# An antibody Fv against Serratia DNA polymerase II

The target sequence, from DNA polymerase II of Serratia: MSFNLANKTKEEMDKIYVDKEAAGVAFKERYYQPVIAEQVAASQPPHLQDYFFERLKVHRAYSKTLGRIAPPQEERK

The starting Fv, with VH and VL each numbered sequentially: VH: QVQLKESGPGLVAPSQSLSITCTVSGFSLTSYRVNWIRQPPGKGLEWLGMIRAGGTTRYNSALKSRLSITKDNSKSQVFLKMNSLQTDDTARYYCARGGSPMQGDKAFDYWGQGTLVTVSA VL: DIQMTQTTSSLSASLGDRVTISCRASHDIDDDLNWYQQKPDGTLKLLIYYADDLESGVPSRFSGSGSGTDYSLTISNLEQEDVATYFCQQSYSSQLTFGGGTKLEIK

This is the structural model for those sequences.
Amino acid sequence: MSFNLANKTKEEMDKIYVDKEAAGVAFKERYYQPVIAEQVAASQPPHLQDYFFERLKVHRAYSKTLGRIAPPQEERK
Amino acid sequence: QVQLKESGPGLVAPSQSLSITCTVSGFSLTSYRVNWIRQPPGKGLEWLGMIRAGGTTRYNSALKSRLSITKDNSKSQVFLKMNSLQTDDTARYYCARGGSPMQGDKAFDYWGQGTLVTVSA
Amino acid sequence: DIQMTQTTSSLSASLGDRVTISCRASHDIDDDLNWYQQKPDGTLKLLIYYADDLESGVPSRFSGSGSGTDYSLTISNLEQEDVATYFCQQSYSSQLTFGGGTKLEIK
């Protein structure tokens, strides 16, 4: 019983970390900072690499929306 | 120059295994994923699977039991193995690189020329 | 699995024409759609990714549009080099699938 709860808690913490790493990749891509998504993914737990790319897709989609709507107008040229 | 090139056996008998090598240049297998796609003569494209930079794999669920994708990063080679071939596995087999960061990881931005594999008695 | 449908398998047009090739997904794919060109010799090239983003080096006469389940590739000012088969492909699912292809010919 406690093993299941302990595993869930660790898994939940690992997913939060992986999600933050995916967000960091999308952020760096949007601001043209050096990053290689596949290398960041390779450093994640193997069983969470699919999850990393699922989250990266979400963060990239959000970044693309901001790029079309926000950054050129916010930066004032 | 990003390039991919498939090298395969050409002709294979039914029930035997297929092995194809994709040799890449102009990029590192530690930075990009590689996909395998096939096209039967006169027909469309079918995704077979891919191997990520970190070495994890995904396969077309309809073919998963017959497929194995591996790689050797130091030789810049990706390997496709398919077991229990039948005549409807006759196709041109391609390897393709996963996309750059801005394209998403599932677009195929560079393709090999493809190699024809004929499965015939 | 997400089925991709290109109902037009073959299309004939004249030089200078504007042509539109359609692709329909069985499920909403949230703009995760790519377009490829396959020349008669079998070589493949990425044209459009994420529904409407033009790949580097692709002529601007190519454009993508659509959302949800319905997507289109438009070729304006058709040139002889555009003779090819065009495939859509969804990348929304981990099971990647292609449309059946649309063969474009010059009459």

All structures and effects on binding described here come from computational prediction, and none has been measured.

## The VH loops around target Glu29 and Glu38

The first mutant is VH Pro101Lys, in CDR-H3, where the proline only grazes target Glu29 and Arg60. It is predicted to bind more tightly and becomes the parent sequence. The lysine touches the same residues just as lightly, and VH Arg52 loses its packing against target Asp50. A positive charge near Glu29 or a freer backbone may help, but the contacts do not explain the gain.

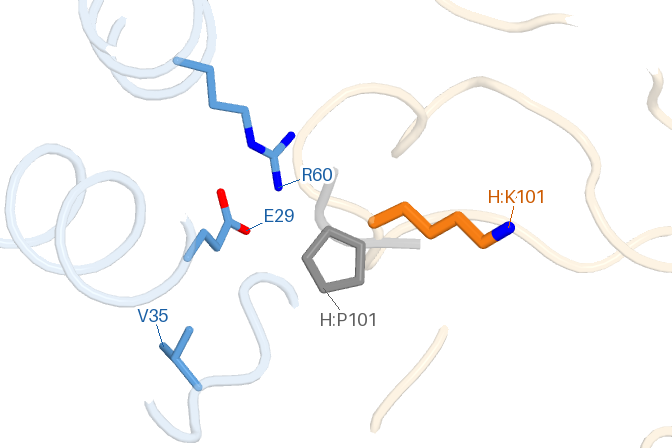
VH Pro101Lys beside target Glu29, Val35 and Arg60, with the old side chain in gray, the new one in orange and target residues in blue. Dashes in these pictures mark polar contacts in a single prediction; the description keeps to bonds found in a majority of the models.

VH Arg33Asp changes a CDR-H1 arginine that lies against target Glu38 and forms a salt bridge with it. Predicted binding is far weaker, and the parent sequence is kept. The mutant cannot be placed reliably on the target, probably because an attractive ion pair has been exchanged for opposing carboxylates.

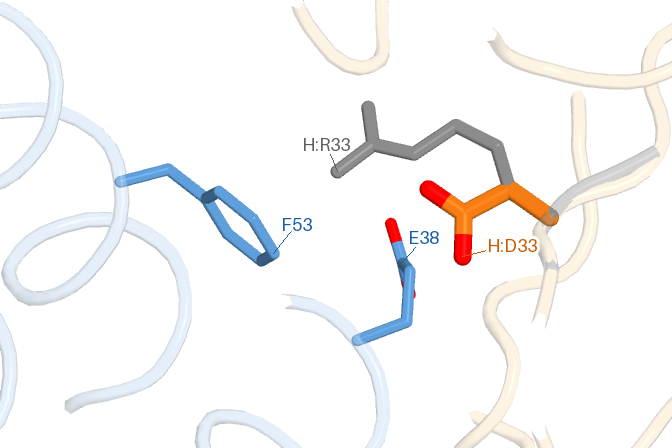
VH Arg33Asp, laid onto the parent's pose, with target Glu38 and Phe53.

Next door, VH Tyr32Asn replaces a ring that merely brushes target Glu38. Predicted binding is essentially unchanged, and the substitution is not retained. Asparagine makes the same marginal contact, so the ring seems to contribute little directly.

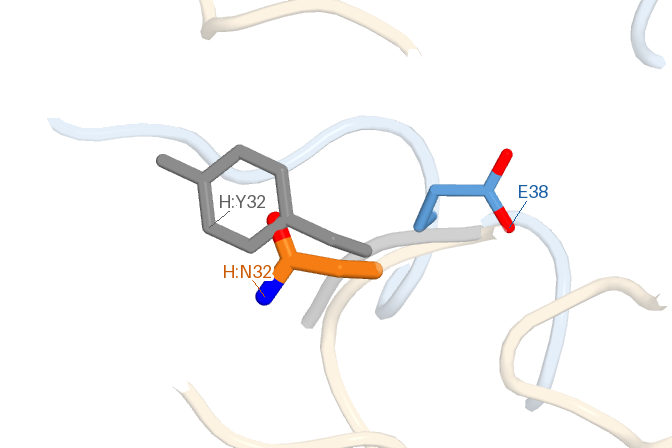
VH Tyr32Asn near target Glu38.

## CDR-H2 at target Gln49 and Asp50

In VH Thr56Asp/Arg58Lys, the original threonine rests against target Gln49 and hydrogen-bonds to it, while the arginine pairs with target Asp50. The double mutant is predicted to bind about as well as the parent sequence, which stays in place. Lys58 preserves the salt bridge, whereas Asp56 gives up the Gln49 contacts and brings a like charge close to Asp50. This edge appears tolerant, although the separate effects of the substitutions are unknown.

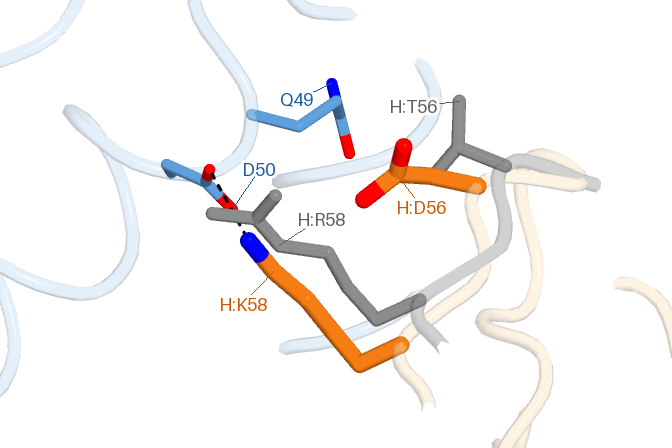
VH Thr56Asp/Arg58Lys with target Gln49 and Asp50.

## CDR-H3 at target Arg60

VH Asp105Gly removes a CDR-H3 carboxylate that forms a salt bridge with target Arg60. The result is a predicted loss, and the aspartate stays. Glycine hardly reaches Arg60, and new packing between VL Tyr50 and target Lys64 apparently cannot make up for the missing charge pair.

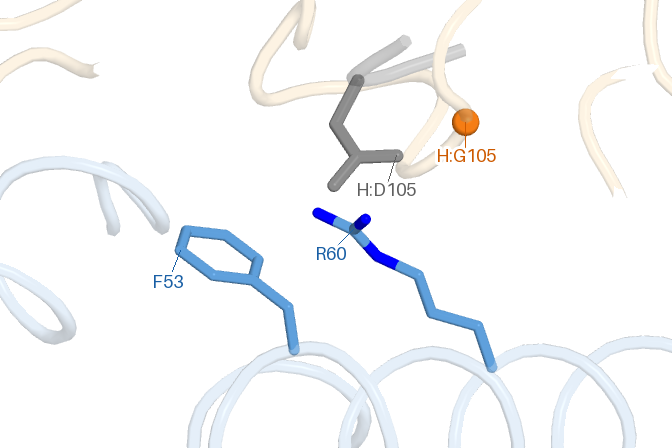
VH Asp105Gly with target Phe53 and Arg60.

VH Gln103Ala/Asp105Tyr replaces the same aspartate together with a glutamine that skims target Arg60 and Lys64. This mutant is predicted to bind more weakly and is set aside. Its position on the target is too uncertain for contacts to be assigned. Loss of the acid at 105 would fit the glycine result, but the alanine or the bulk of the tyrosine could also be responsible.

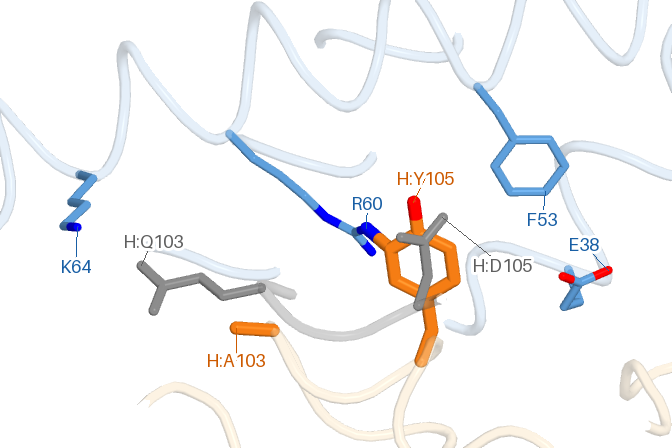
VH Gln103Ala/Asp105Tyr with target Glu38, Phe53, Arg60 and Lys64.

## CDR-L3 at target Lys57

VL Tyr92Asp exchanges a ring that leans on target Lys57 for a short acidic side chain. Predicted binding is stronger, and this mutant becomes the parent sequence. Asp92 forms a salt bridge and a backbone hydrogen bond with Lys57, while VL Asp32 loses its bridge to that lysine. The Fv also shifts: VH Met102 meets target Tyr32, VH Gln103 makes a backbone hydrogen bond with target Glu29, and VL Asp31 pairs with target Lys64. A carboxylate plausibly suits the lysine better than a ring does, though the new pose may supply part of the gain.

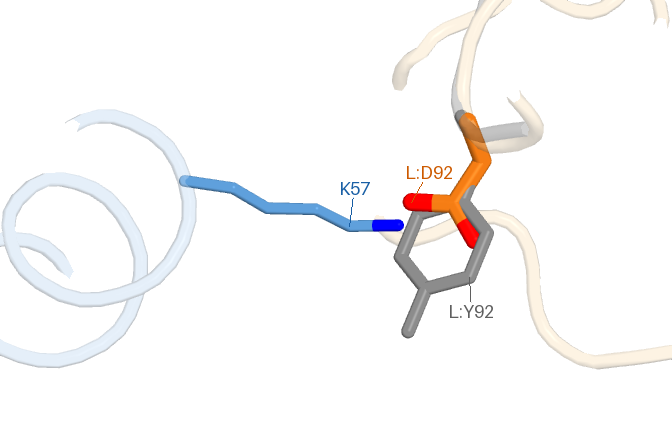
VL Tyr92Asp with target Lys57, the old binder laid onto the new pose.

## CDR-H1 and CDR-H2 along target Glu38 to Phe53

VH Arg52Tyr alters a CDR-H2 residue that both pairs with target Asp50 and lies against Phe53. Binding is predicted to weaken, so the arginine remains. Tyrosine contacts target Gln49 and Phe53 but offers Asp50 only a hydrogen bond. The pose moves, restoring the VL Asp32 bridge and adding a hydrogen bond from VH Ser31 to target Gln39, while the recent contacts of VH Met102 and Gln103 and the backbone bond of VL Asp92 disappear. Asp50 seems to prefer a charged partner here.

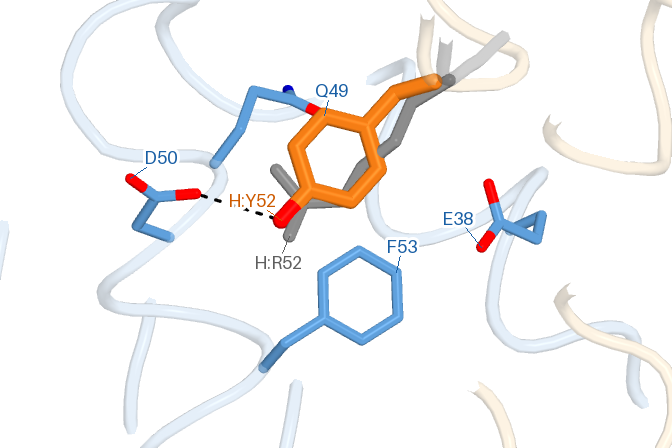
VH Arg52Tyr with target Glu38, Gln49, Asp50 and Phe53.

VH Arg33His returns to the arginine paired with target Glu38. The predicted loss is large, and the parent sequence stands. As with aspartate, no dependable binding geometry emerges. Histidine is shorter than arginine and mostly neutral, so the two mutants together suggest that avoiding repulsion is not enough: the site probably needs a long, positive side chain.

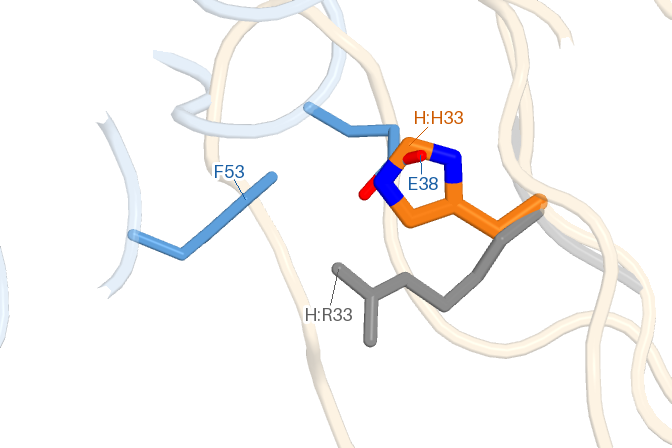
VH Arg33His, laid onto the parent's pose, with target Glu38 and Phe53.

VH Gly54Ile adds a branched side chain where CDR-H2 passes lightly over target Ala42 and Gln49. The mutant is predicted to bind much more weakly and is dropped. Isoleucine does settle against both residues, but VH Arg52 loses contact with target Phe53, and VH Thr56 loses its hydrogen bond to Gln49. The added bulk may displace the loop, or the turn may need a backbone conformation that favors glycine.

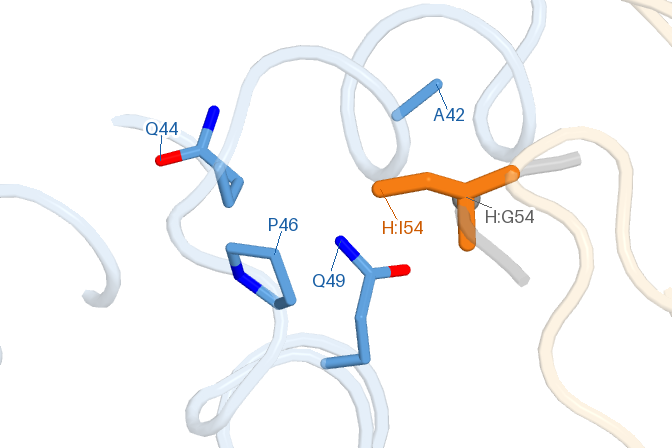
VH Gly54Ile with target Ala42, Gln44, Pro46 and Gln49.

## The CDR1 loops at target Lys64 and Glu38

VL Asp31Glu lengthens a CDR-L1 acid that is paired with target Lys64. Predicted binding holds level, and the aspartate is kept. Glutamate makes the same salt bridge, presumably because a flexible lysine can accommodate either length.

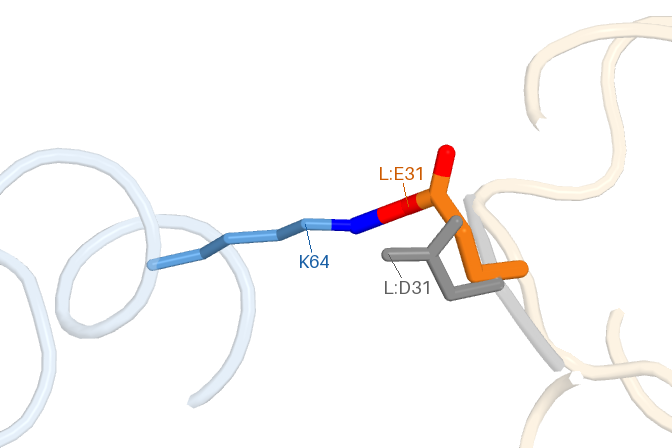
VL Asp31Glu with target Lys64.

VH Tyr32Trp enlarges the ring at the fringe of target Glu38 and Gln39. Predicted binding is much weaker, and the mutant goes no further. Tryptophan only brushes Glu38. Although VL Asp32 regains its bridge to target Lys57, VH Thr56, Met102 and Gln103 lose contacts with target Gln49, Tyr32 and Glu29, respectively. Since the smaller asparagine is tolerated in an earlier parent, the likely problem is bulk that disturbs the neighboring loops.

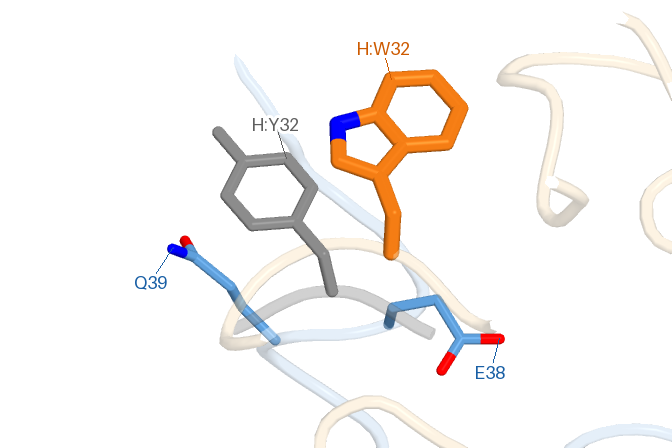
VH Tyr32Trp with target Glu38 and Gln39.

VL Asp30Ser changes a residue that engages target Lys64 through packing, a salt bridge and a backbone hydrogen bond. There is no appreciable change in predicted binding, and the parent sequence is retained. Serine keeps only the backbone bond. The charge may be dispensable because VL Asp31 also serves this lysine.

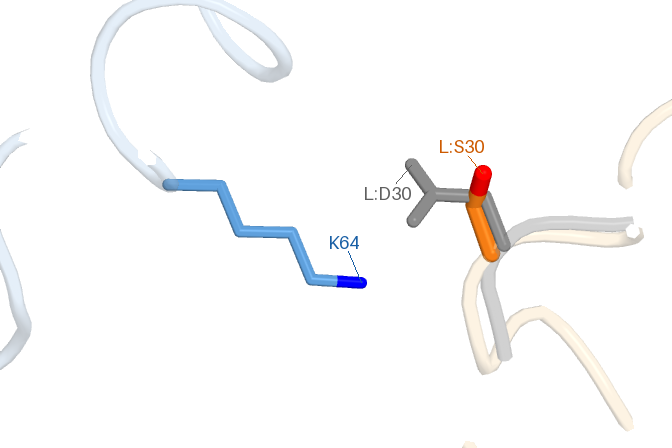
VL Asp30Ser with target Lys64.

## The CDR3 loops and CDR-H2 around target Arg60 and Ala42

VH Asp105Glu is combined with VL Ser91Gly. The aspartate is paired with target Arg60, while the serine has no consistent contact with the target. The pair brings a large predicted gain and becomes the parent sequence. Glu105 keeps the salt bridge and also lies against target Glu38 and Phe53, whereas Gly91 still makes no lasting contact.

In the shifted pose, VH Thr30 forms a backbone hydrogen bond with target Gln39, VH Ser31 meets Ile36, and VH Lys101 rests on Glu29. VH Arg52 leaves target Phe53, and VH Met102 leaves target Glu29 and Tyr32. The longer acid may fill the interface better, and the glycine may let the loops settle differently, but neither is tested alone.

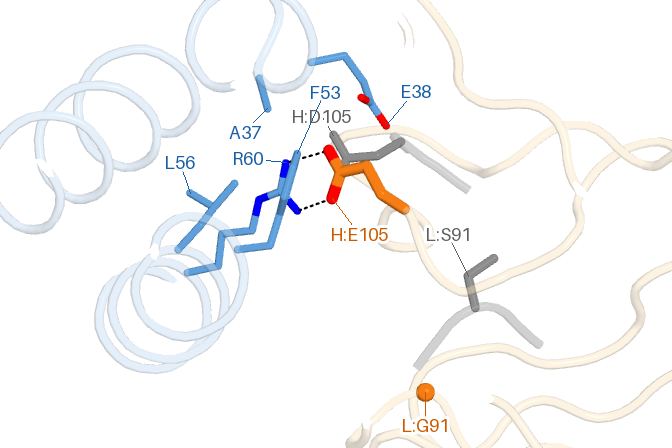
VH Asp105Glu and VL Ser91Gly with target Ala37, Glu38, Phe53, Leu56 and Arg60.

VH Gly54Pro places a rigid ring at the CDR-H2 glycine, which now just touches target Ala42. Predicted binding falls sharply, so the glycine stays. Proline fits against Ala42, and the contacts alone do not account for the loss. Like isoleucine, it adds bulk and restricts the backbone, which suggests that this turn needs glycine's small size or conformational freedom.

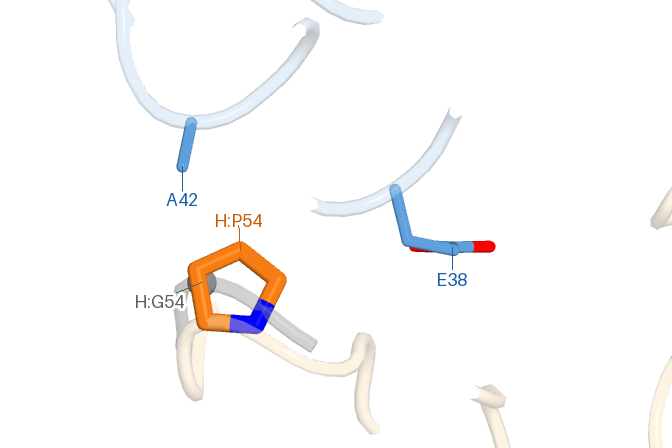
VH Gly54Pro with target Glu38 and Ala42.

VH Gly104Phe introduces an aromatic ring where CDR-H3 passes close to target Arg60. This mutant is predicted to bind far more weakly and is not carried forward. The phenylalanine finds no steady partner, and the Fv moves. VH Ser31 engages target Gln39 and VH Arg52 returns to Phe53, but the contacts with Gln39, Ile36 and Glu29 that VH Thr30, Ser31 and Lys101 make in the parent are lost. The loop probably cannot hold a large side chain here in its preferred pose.

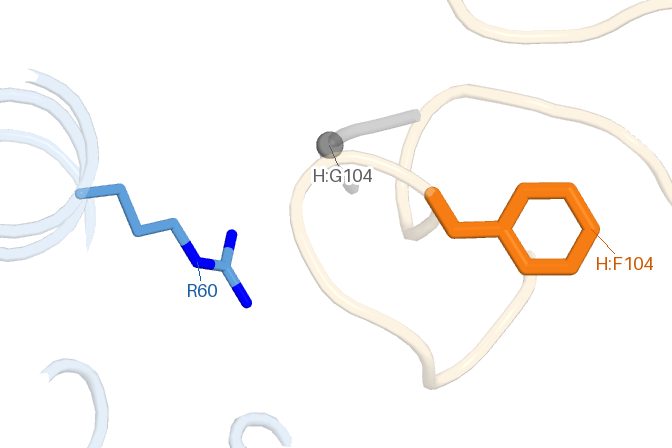
VH Gly104Phe with target Arg60.

## The whole interface

The best design carries VH Pro101Lys/Asp105Glu and VL Ser91Gly/Tyr92Asp. Its interface is modelled with confidence, and it is predicted to bind far more tightly than the starting Fv.

Its sequence: VH: QVQLKESGPGLVAPSQSLSITCTVSGFSLTSYRVNWIRQPPGKGLEWLGMIRAGGTTRYNSALKSRLSITKDNSKSQVFLKMNSLQTDDTARYYCARGGSKMQGEKAFDYWGQGTLVTVSA VL: DIQMTQTTSSLSASLGDRVTISCRASHDIDDDLNWYQQKPDGTLKLLIYYADDLESGVPSRFSGSGSGTDYSLTISNLEQEDVATYFCQQGDSSQLTFGGGTKLEIK

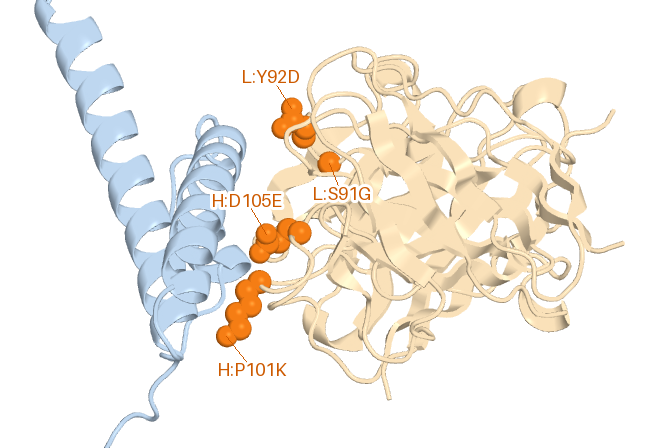
The final complex, with the target in pale blue, the binder in pale orange and the side chains that differ from the start as orange spheres.

The predictions favor a binder that matches the charges on this largely helical surface. Target Glu38 calls for arginine at VH 33, and Asp50 for arginine at VH 52, supported by a basic residue at VH 58. Target Arg60 favors an acid at VH 105, with glutamate, alongside VL Gly91, giving the best predicted result and also reaching Phe53. Target Lys57 favors aspartate at VL 92, joined in the final model by VL Asp32. Lysine is preferred to proline at VH 101, near Glu29.

The region around target Lys64, paired with VL Asp53 in the final model, appears more forgiving, as VL 30 accepts serine and VL 31 either acid. The predictions argue against removing the charges at VH 33, 52 and 105, placing tryptophan at VH 32, or putting bulky or rigid residues in place of VH Gly54 and Gly104, even where a new side chain adds contact with the target.